# Shaping a nanobody against a bacterial acyltransferase

The surface this nanobody covers is a patch of strands and loops beside a short helix, where nonpolar side chains lie among acidic residues and arginines. It belongs to bacterial acyl-[acyl-carrier-protein]--UDP-N-acetylglucosamine O-acyltransferase.

Target sequence: MIHATAIIHDGARIEDGVEIGPYAVIGPHVSIAAGTSVGAHAVIEGWTDIGRDNRIFQFTSIGADPQDLKFHGEQSSLRIGDRNTIREFVTMHRGTEDGGLETVVGDDNLFMAYTHVAHDCIIGNRVILANGATLGGHVRVDDWAILGGLSAIHQFTRVGCHAMISGGSMVTQDIAPYIIAQGDRAKAAGINLVGLKRRGFSDEILRDIKQAYKLMFRSNLRQEQALDRISAEISDAPEIKAFVDFIRTSERGVAR

Starting nanobody: DVQLVESGGGLVQPGGSLRLSCAASESLFRLFSMAWYRQGPGEQRELVAVIRSFGRTNYADSVKGRFTISRDNAKNMVYLLMSNLRPEDTAVYYCNRYKQEPWGQGTQVTVSS

Computed backbone of the complex, before any changes:
């Protein structure tokens, strides 16, 4: 059901069963797959493809041009997967050529009110951005991460899987998987144990993560010393390898 | 990090064909633009072909009409079908997200008589 007051530009590709509320505006290069609903006064524009069963609330701005001063109108896009909840006043911007042509949002994510996904961000699956959380350009947020309300993530920063960013934090370096980070400038403040347990991590793996955290963040070791000891002393479990690989490949360094 | 494993390279005669494959371990694969690059002996890495997440393709002038990039999102695979191969196509071929790092090990293609 498309409300009579909605403006659907010629060229838009809207599958049957999509709901579009009053006064929404859908641009000519937008596609929307079945089961998705679009709230009143939402503006969806640019080269934006939206998957199935998303809930896009009123007064959202989806697919606008990057705020990057080097952007000159190239046909970059915004790609949104399935089953996301995008609350009111969320903004998401399309990508740039140098960022790989797409801003990407995966599946099953929750974007609370007033959050911002800047150009060239990559948001994984089951991520939560709480009210007012704000991403700079080229930010990567891995699966299951939770960004607390009014937190800000500096451009080119990566937030590791299952990480938890405390509300109001200012993040300027990469955040390792599994940890809680807080402050301005955010630092490692513990392990997201409650989240990891709720998600089925075994007691053995939790013990390994605790040991890895201690070696990396509490032992006053150089990064490569800590990573070598973690690999040698703890285990080859995929979770530990992911922790080591994230930190070893971090270009910005990890918050400690 | 995305893990990318290139395969399908080998030794082939001029005028021959090869099909390169790239396996990605990324769950968001279907949403990314993917590309093939190549690096010849003593040369800088250069773009060969791009495929957008929804299938649109672009090719370097040197390979237009001879190479075809394709993808299978269900299998997280990118392919490069190379036809009418020439000695100057000899290179290590790499698969990655468009304009992104890091690089895999690549797969060697050698075209010689």
């Amino acid at each position: 059901m498309i409300h009579a007051t909605a403006i659907i530009h010629d060229g838009a590709r809207i599958e049957d069963g999509v709901e579009i509320g009053p006064y929404a505006v859908i641009g000519p290069h937008v596609s929307i797959a079945a089961g998705t609903s679009v709230g009143a006064h939402a503006v969806i524009e640019g080269w934006t493809d939206i998957g199935r069963d998303n809930r896009i609330f009123q007064f959202t701005s989806i697919g606008a041009d990057p705020q990057d001063l080097k952007f000159h109108g190239e046909q970059s896009s915004l790609r949104i997967g399935d089953r996301n909840t995008i609350r009111e006043f969320v903004t998401m911007h399309r990508g740039t050529e140098d960022g790989g042509l797409e801003t990407v949002v995966g599946d099953d994510n929750l974007f609370m009110a007033y959050t911002h996904v800047a150009h060239d961000c990559i948001i994984g699956n089951r991520v939560i951005l709480a009210n007012g959380a704000t991403l700079g350009g080229h930010v990567r947020v891995d699966d299951w991460a939770i960004l607390g309300g009014l937190s800000a993530i500096h451009q080119f920063t990566r937030v590791g899987c299952h990480a938890m960013i405390s509300g109001g934090s200012m993040v300027t370096q990469d955040i390792a998987p599994y940890i809680i980070a807080q402050g301005d400038r955010a630092k490692a403040a513990g392990i997201n144990l409650v989240g990891l347990k709720r998600r089925g991590f075994s007691d053995e793996i939790l013990r390994d993560i605790k040991q890895a955290y201690k070696l990396m963040f509490r032992s006053n070791l150089r990064q490569e010393q800590a990573l070598d000891r973690i690999s040698a002393e703890i285990s080859d479990a995929p979770e530990i390898k992911a922790f080591v690989d994230f930190i070893r490949t971090s270009e910005r360094g990890v918050a400690r | 990090d995305v893990q990318l494993v290139e395969s399908g390279g080998g030794l082939v005669q001029p005028g021959g064909s090869l099909r390169l494959s790239c396996a990605a371990s990324e769950s968001l694969f279907r949403l990314f633009s993917m590309a093939w690059y190549r690096q010849g002996p003593g040369e800088q890495r250069e773009l060969v072909a791009v495929i957008r997440s929804f299938g649109r393709t672009n090719y370097a002038d040197s390979v237009k009409g001879r190479f075809t990039i394709s993808r299978d999102n269900a299998k997280n695979m990118v392919y490069l079908l190379m036809s009418n191969l020439r000695p100057e196509d000899t290179a290590v071929y790499y698969c990655n997200r468009y304009k992104q790092e890091p690089w895999g090990q690549g797969t060697q293609v050698t075209v010689s008589s």

Every structure and outcome here is computed, not measured. Numbering runs sequentially along each chain, rather than by an antibody scheme. Each mutant is made from, and compared with, the best design so far, called the incumbent.

## L to E at position 31, Y to V at position 98

Problem: In the binder's CDR1 loop, L31 rests against target R79 and V104. In CDR3, Y98 hydrogen-bonds to target E97 and touches E97, G100 and L101. Is this mutant a stronger predicted binder?

Solution: No, it is predicted to be far weaker. No reliable pose emerges, and neither replacement can be blamed individually.

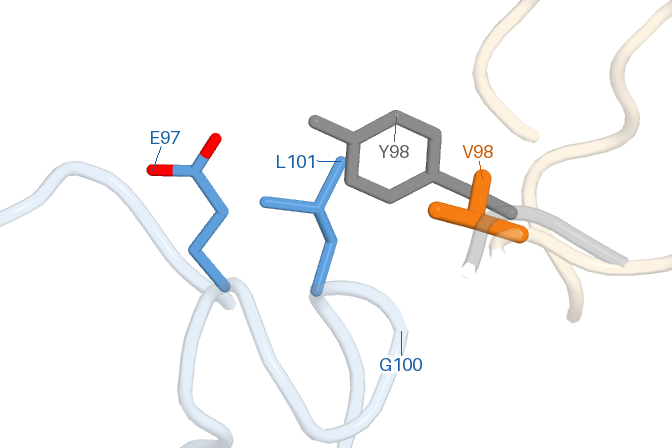
Y to V at position 98, overlaid on the earlier pose, with the old side chain gray, the new orange, and target E97, G100 and L101 blue. In every panel, a dashed line is a polar contact in that particular model; the discussion ignores those that don't recur across predictions.

## R to Y at position 30, R to D at position 52

Problem: Binder R30 forms salt bridges with target D82 and D107. In CDR2, R52 pairs with target E102, hydrogen-bonds to S77 and touches L101. Is predicted binding better, worse or the same?

Solution: Much worse, with no dependable pose. Removing positive charges that face acidic residues is a plausible cause.

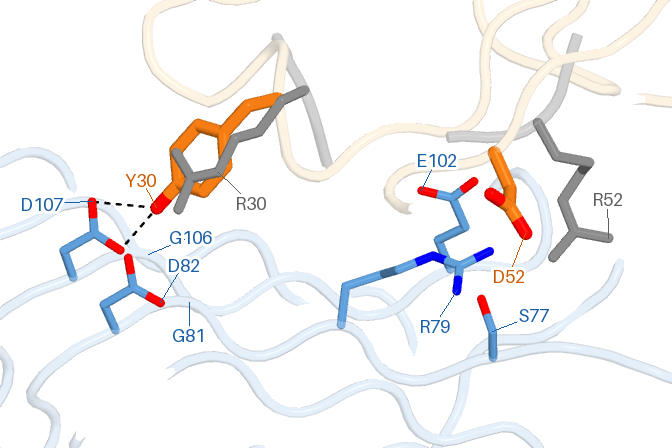
R to Y at position 30 and R to D at position 52, with target D82, E102 and D107.

## L to P at position 28, Y to H at position 98

Problem: Binder L28 grazes the target around G124, while binder Y98 engages target E97, G100 and L101. Do these replacements improve the modelled binder?

Solution: It appears not; predicted binding worsens sharply, and the pose is uncertain. Proline might distort CDR1, or histidine might lack tyrosine's reach.

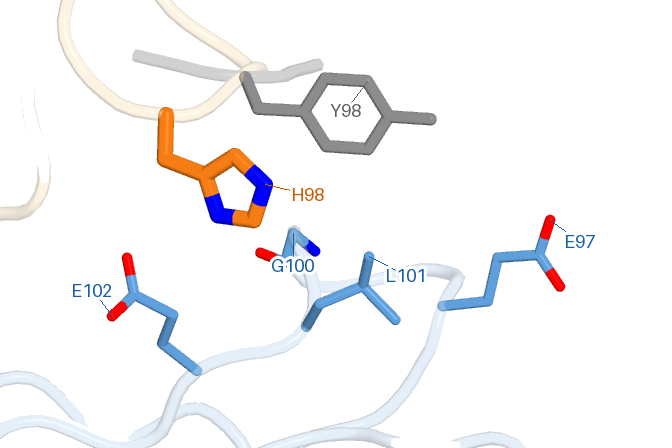
Y to H at position 98, with target E97, G100 and L101.

## F to Q at position 32

Problem: Binder F32 lies against target V104 and I122. In which direction does glutamine push predicted binding?

Solution: Steeply downward. The pose shifts, Q32 keeps only target I122, and binder R30 trades target D82 and D107 for D143. The ring may help position this version of CDR1.

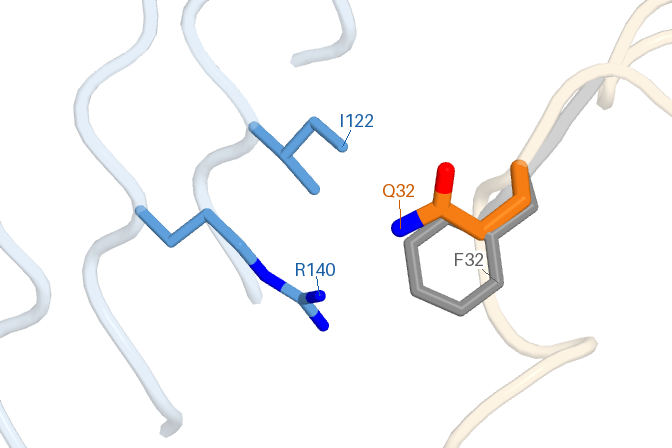
F to Q at position 32, with target I122 and R140 and the old binder overlaid on the new pose.

## S to I at position 33

Problem: Binder S33 hydrogen-bonds to target E102 through both backbone and side chain. Is the isoleucine mutant predicted to bind more strongly?

Solution: No, much more weakly. I33 keeps the backbone bond and touches target L101 and E102, but that packing apparently cannot replace the hydroxyl here.

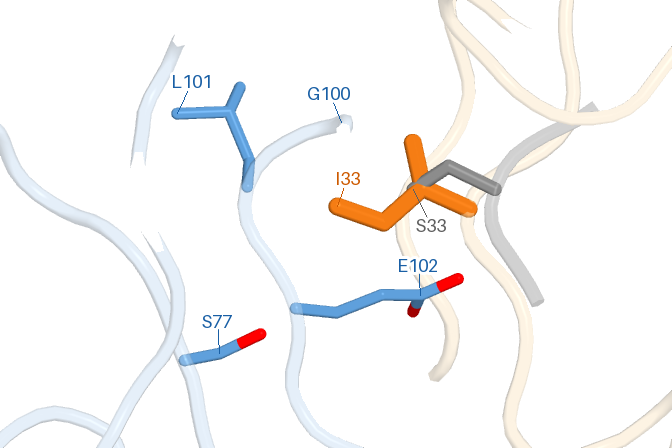
S to I at position 33, with target L101 and E102.

## L to N at position 31, Y to R at position 98

Problem: Binder L31 covers target R79 and V104, and binder Y98 bonds to target E97. Is this mutant better, worse or the same in the prediction?

Solution: Worse. Both new side chains merely brush the target, suggesting that lost packing outweighs the contacts gained elsewhere.

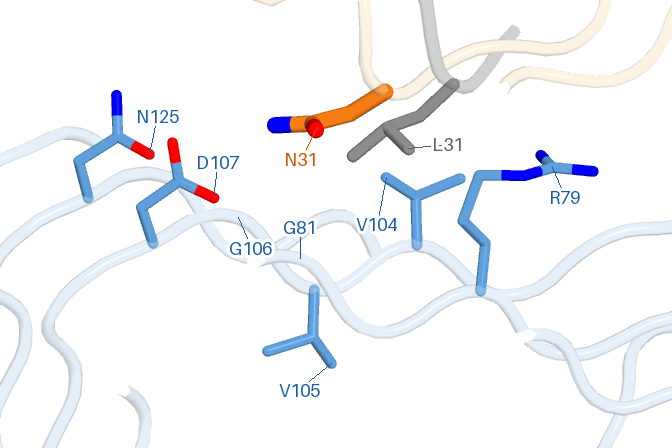
L to N at position 31, with target R79, V104 and D107.

## L to I at position 31

Problem: Binder L31 sits against target R79 and V104. Does its isomer, isoleucine, improve predicted binding?

Solution: It appears not; the prediction is far worse, with no trustworthy pose. Hydrophobicity is preserved, so branching nearer the backbone may be the trouble.

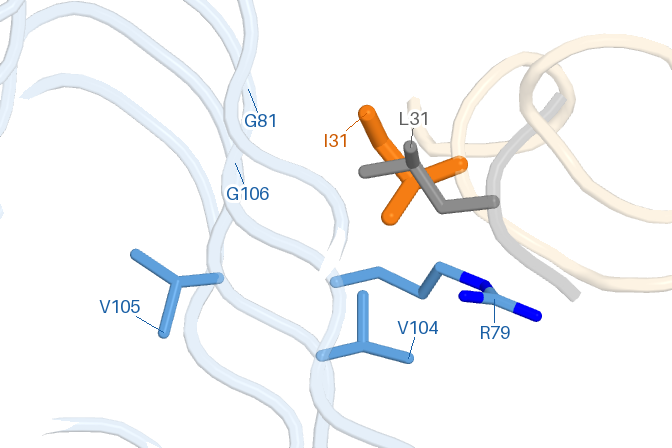
L to I at position 31, with target R79, G81 and V104.

## L to T at position 31

Problem: Smaller, polar threonine replaces the same leucine beside target R79 and V104. Which way does predicted binding move?

Solution: Far downward, again without a reliable pose. Threonine shares isoleucine's early branch, which supports an explanation based on shape.

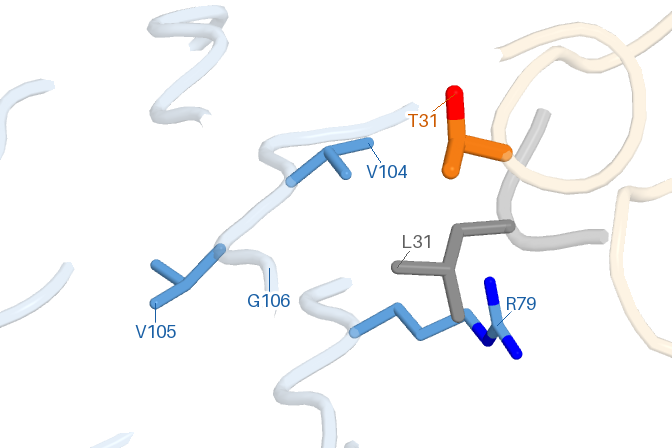
L to T at position 31, with target R79 and V104.

## E to D at position 26

Problem: In CDR1, E26 forms a salt bridge with target R140. Does the shorter acid make a stronger predicted binder?

Solution: Yes, and this mutant becomes the incumbent. D26 has no steady partner, but binder S27 gains a hydrogen bond to target N125, and binder K99 gains one to target E97's backbone. Releasing the salt bridge may let the loops settle more favorably.

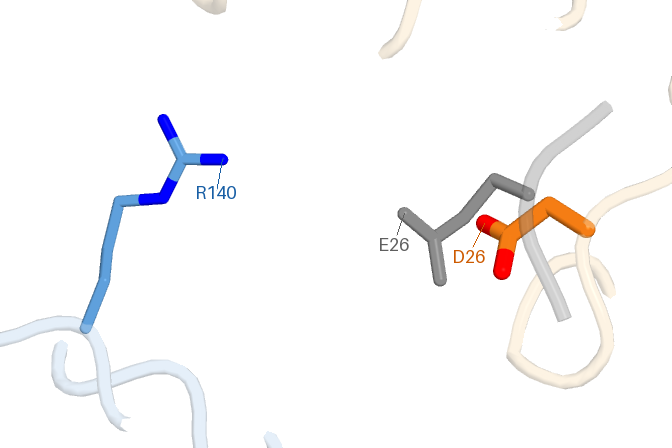
E to D at position 26, with target R140.

## F to Q at position 32, with D26 in place

Problem: Binder F32 still contacts target V104 and I122. Is glutamine predicted to be better, worse or the same in this incumbent?

Solution: Much worse. No convincing pose forms, perhaps because nothing compensates for the lost aromatic packing.

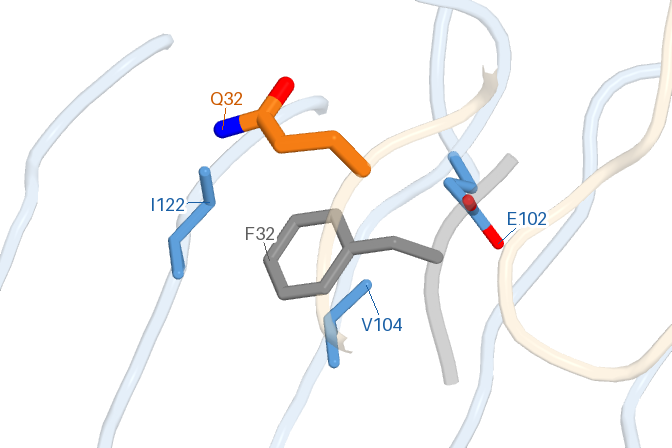
F to Q at position 32, with target E102, V104 and I122.

## F to Q at position 32, F to D at position 54

Problem: Binder F32 covers target V104 and I122, while F54 in CDR2 skims target D49 and R79. Does this pair improve predicted binding?

Solution: It appears so, and both replacements join the incumbent. Q32 touches target V104, and D54 forms a salt bridge with target R79. Only D54 distinguishes this mutant from the previous one, so its charge pairing probably drives the rescue. Whether Q32 itself helps is unknown.

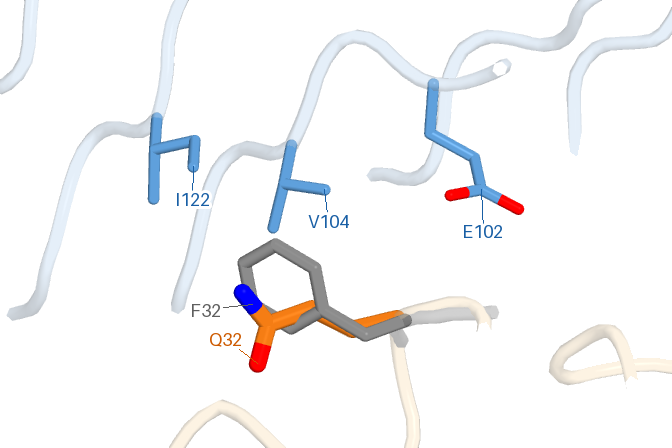
F to Q at position 32, with target E102, V104 and I122.

## L to V at position 28, S to I at position 33

Problem: Binder L28 now rests on target G124, and binder S33 bonds to target E102. Where do these replacements push predicted binding?

Solution: Nowhere much; the incumbent stays. V28 adds contact with target V104, while I33 meets target L101 and keeps the backbone bond to E102. Added packing may offset the missing hydroxyl.

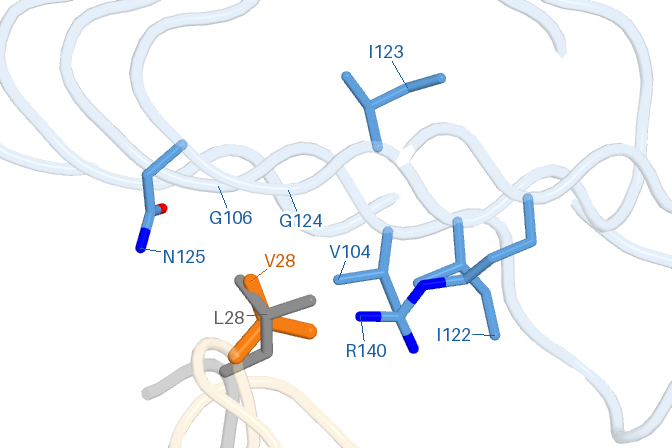
L to V at position 28, with target V104 and G124.

## L to F at position 31, R to N at position 56

Problem: Binder L31 touches target R79 and V104, while R56 in CDR2 sits near the like charge of R79. Is this mutant a stronger predicted binder?

Solution: No, it is predicted to bind about as well and is not kept. F31 additionally reaches target I80 and G81, and N56 has no steady contact. Lost salt bridges from binder R30 and D54 may cancel any gain.

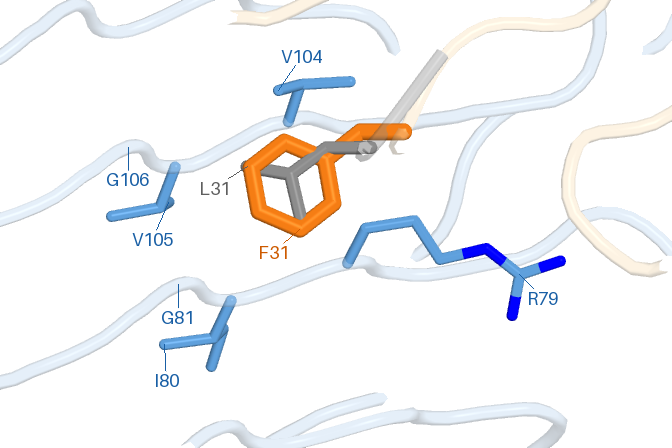
L to F at position 31, with target R79, I80, G81 and V104.

## S to I at position 33, with L28 retained

Problem: The incumbent's S33 holds target E102 by backbone and hydroxyl. With isoleucine alone, is predicted binding better, worse or the same?

Solution: Worse. The pose shifts, and I33 touches target L101 and E102 without hydrogen bonding. Its earlier tolerance seems to depend on binder V28.

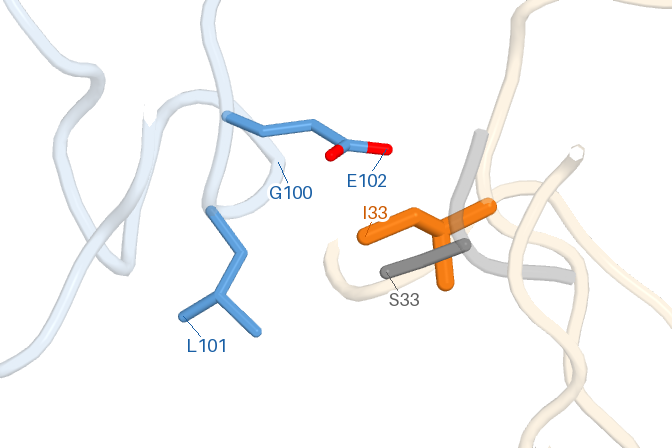
S to I at position 33, with target G100, L101 and E102.

## L to V at position 28

Problem: Binder L28 leans on target G124. Does valine alone improve predicted binding?

Solution: It appears not; little changes, and the incumbent stands. V28 also touches target V104, binder S27 switches from target N125 to D143, and binder D54 loses its salt bridge. The exchanges seem to balance.

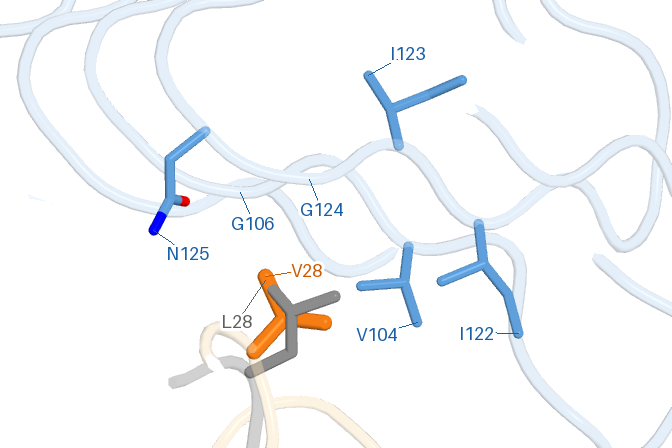
L to V at position 28, with target V104, G124 and N125.

## S to A at position 27

Problem: Binder S27 hydrogen-bonds to target N125. In which direction does alanine push predicted binding?

Solution: Sharply downward. A27 finds no steady contact, and binder Y98 loses its bond to target E97. The serine hydroxyl probably helps anchor CDR1.

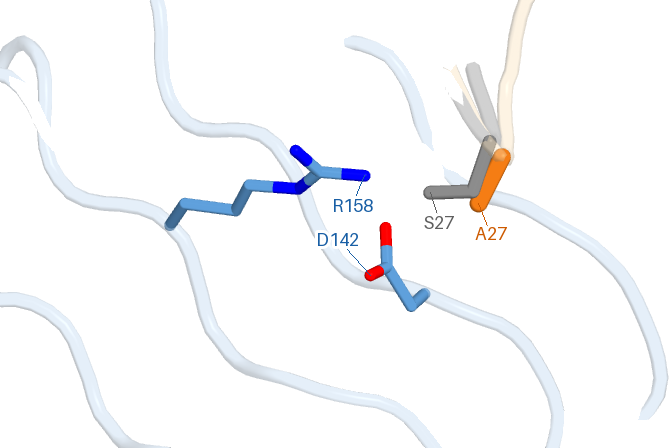
S to A at position 27, with target D142 and R158 and the old binder overlaid on the new pose.

## S to I at position 33, R to K at position 56

Problem: Binder S33 bonds to target E102, and binder R56 lies near target R79. Is this mutant predicted to bind more strongly?

Solution: No, more weakly. The pose shifts, I33 makes no hydrogen bond, and K56 has no steady partner. The resemblance to isoleucine alone suggests that position 33 is responsible.

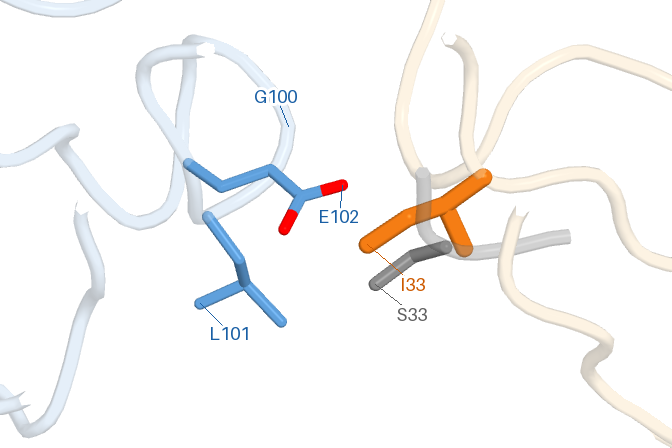
S to I at position 33, with target G100, L101 and E102.

## What this target wants from a binder

The best design carries E to D at position 26, F to Q at position 32 and F to D at position 54. It is predicted to bind far better than the start, with moderate confidence in its interface.

Final nanobody: DVQLVESGGGLVQPGGSLRLSCAASDSLFRLQSMAWYRQGPGEQRELVAVIRSDGRTNYADSVKGRFTISRDNAKNMVYLLMSNLRPEDTAVYYCNRYKQEPWGQGTQVTVSS

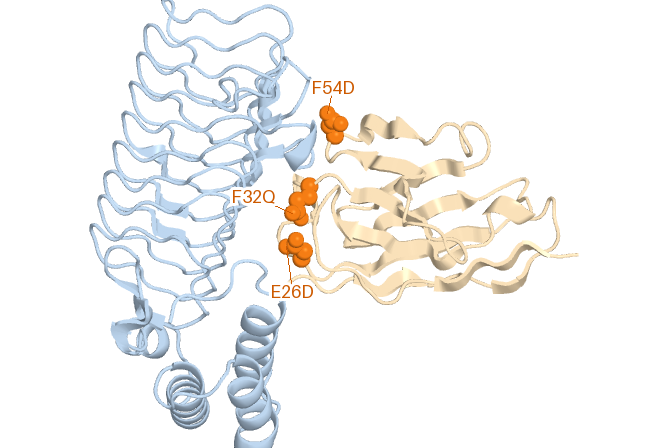
The final complex, with the target pale blue, the binder pale orange and the replaced side chains as orange spheres.

The predictions favor complementary charges: binder R30 against target D82 and D107, binder R52 against target E102, and binder D54 against target R79. They favor serines at binder positions 27 and 33, bonding to target N125 and E102, and the shorter acid at position 26. In CDR3, Y98 and K99 cover the target around E97 and G100, although neither is tested alone.

Near target V104, the predictions favor leucine or valine at binder position 28, and leucine or possibly phenylalanine at 31. They argue against isoleucine or threonine at 31, alanine at 27, glutamine at 32 without D54, and isoleucine at 33 without V28.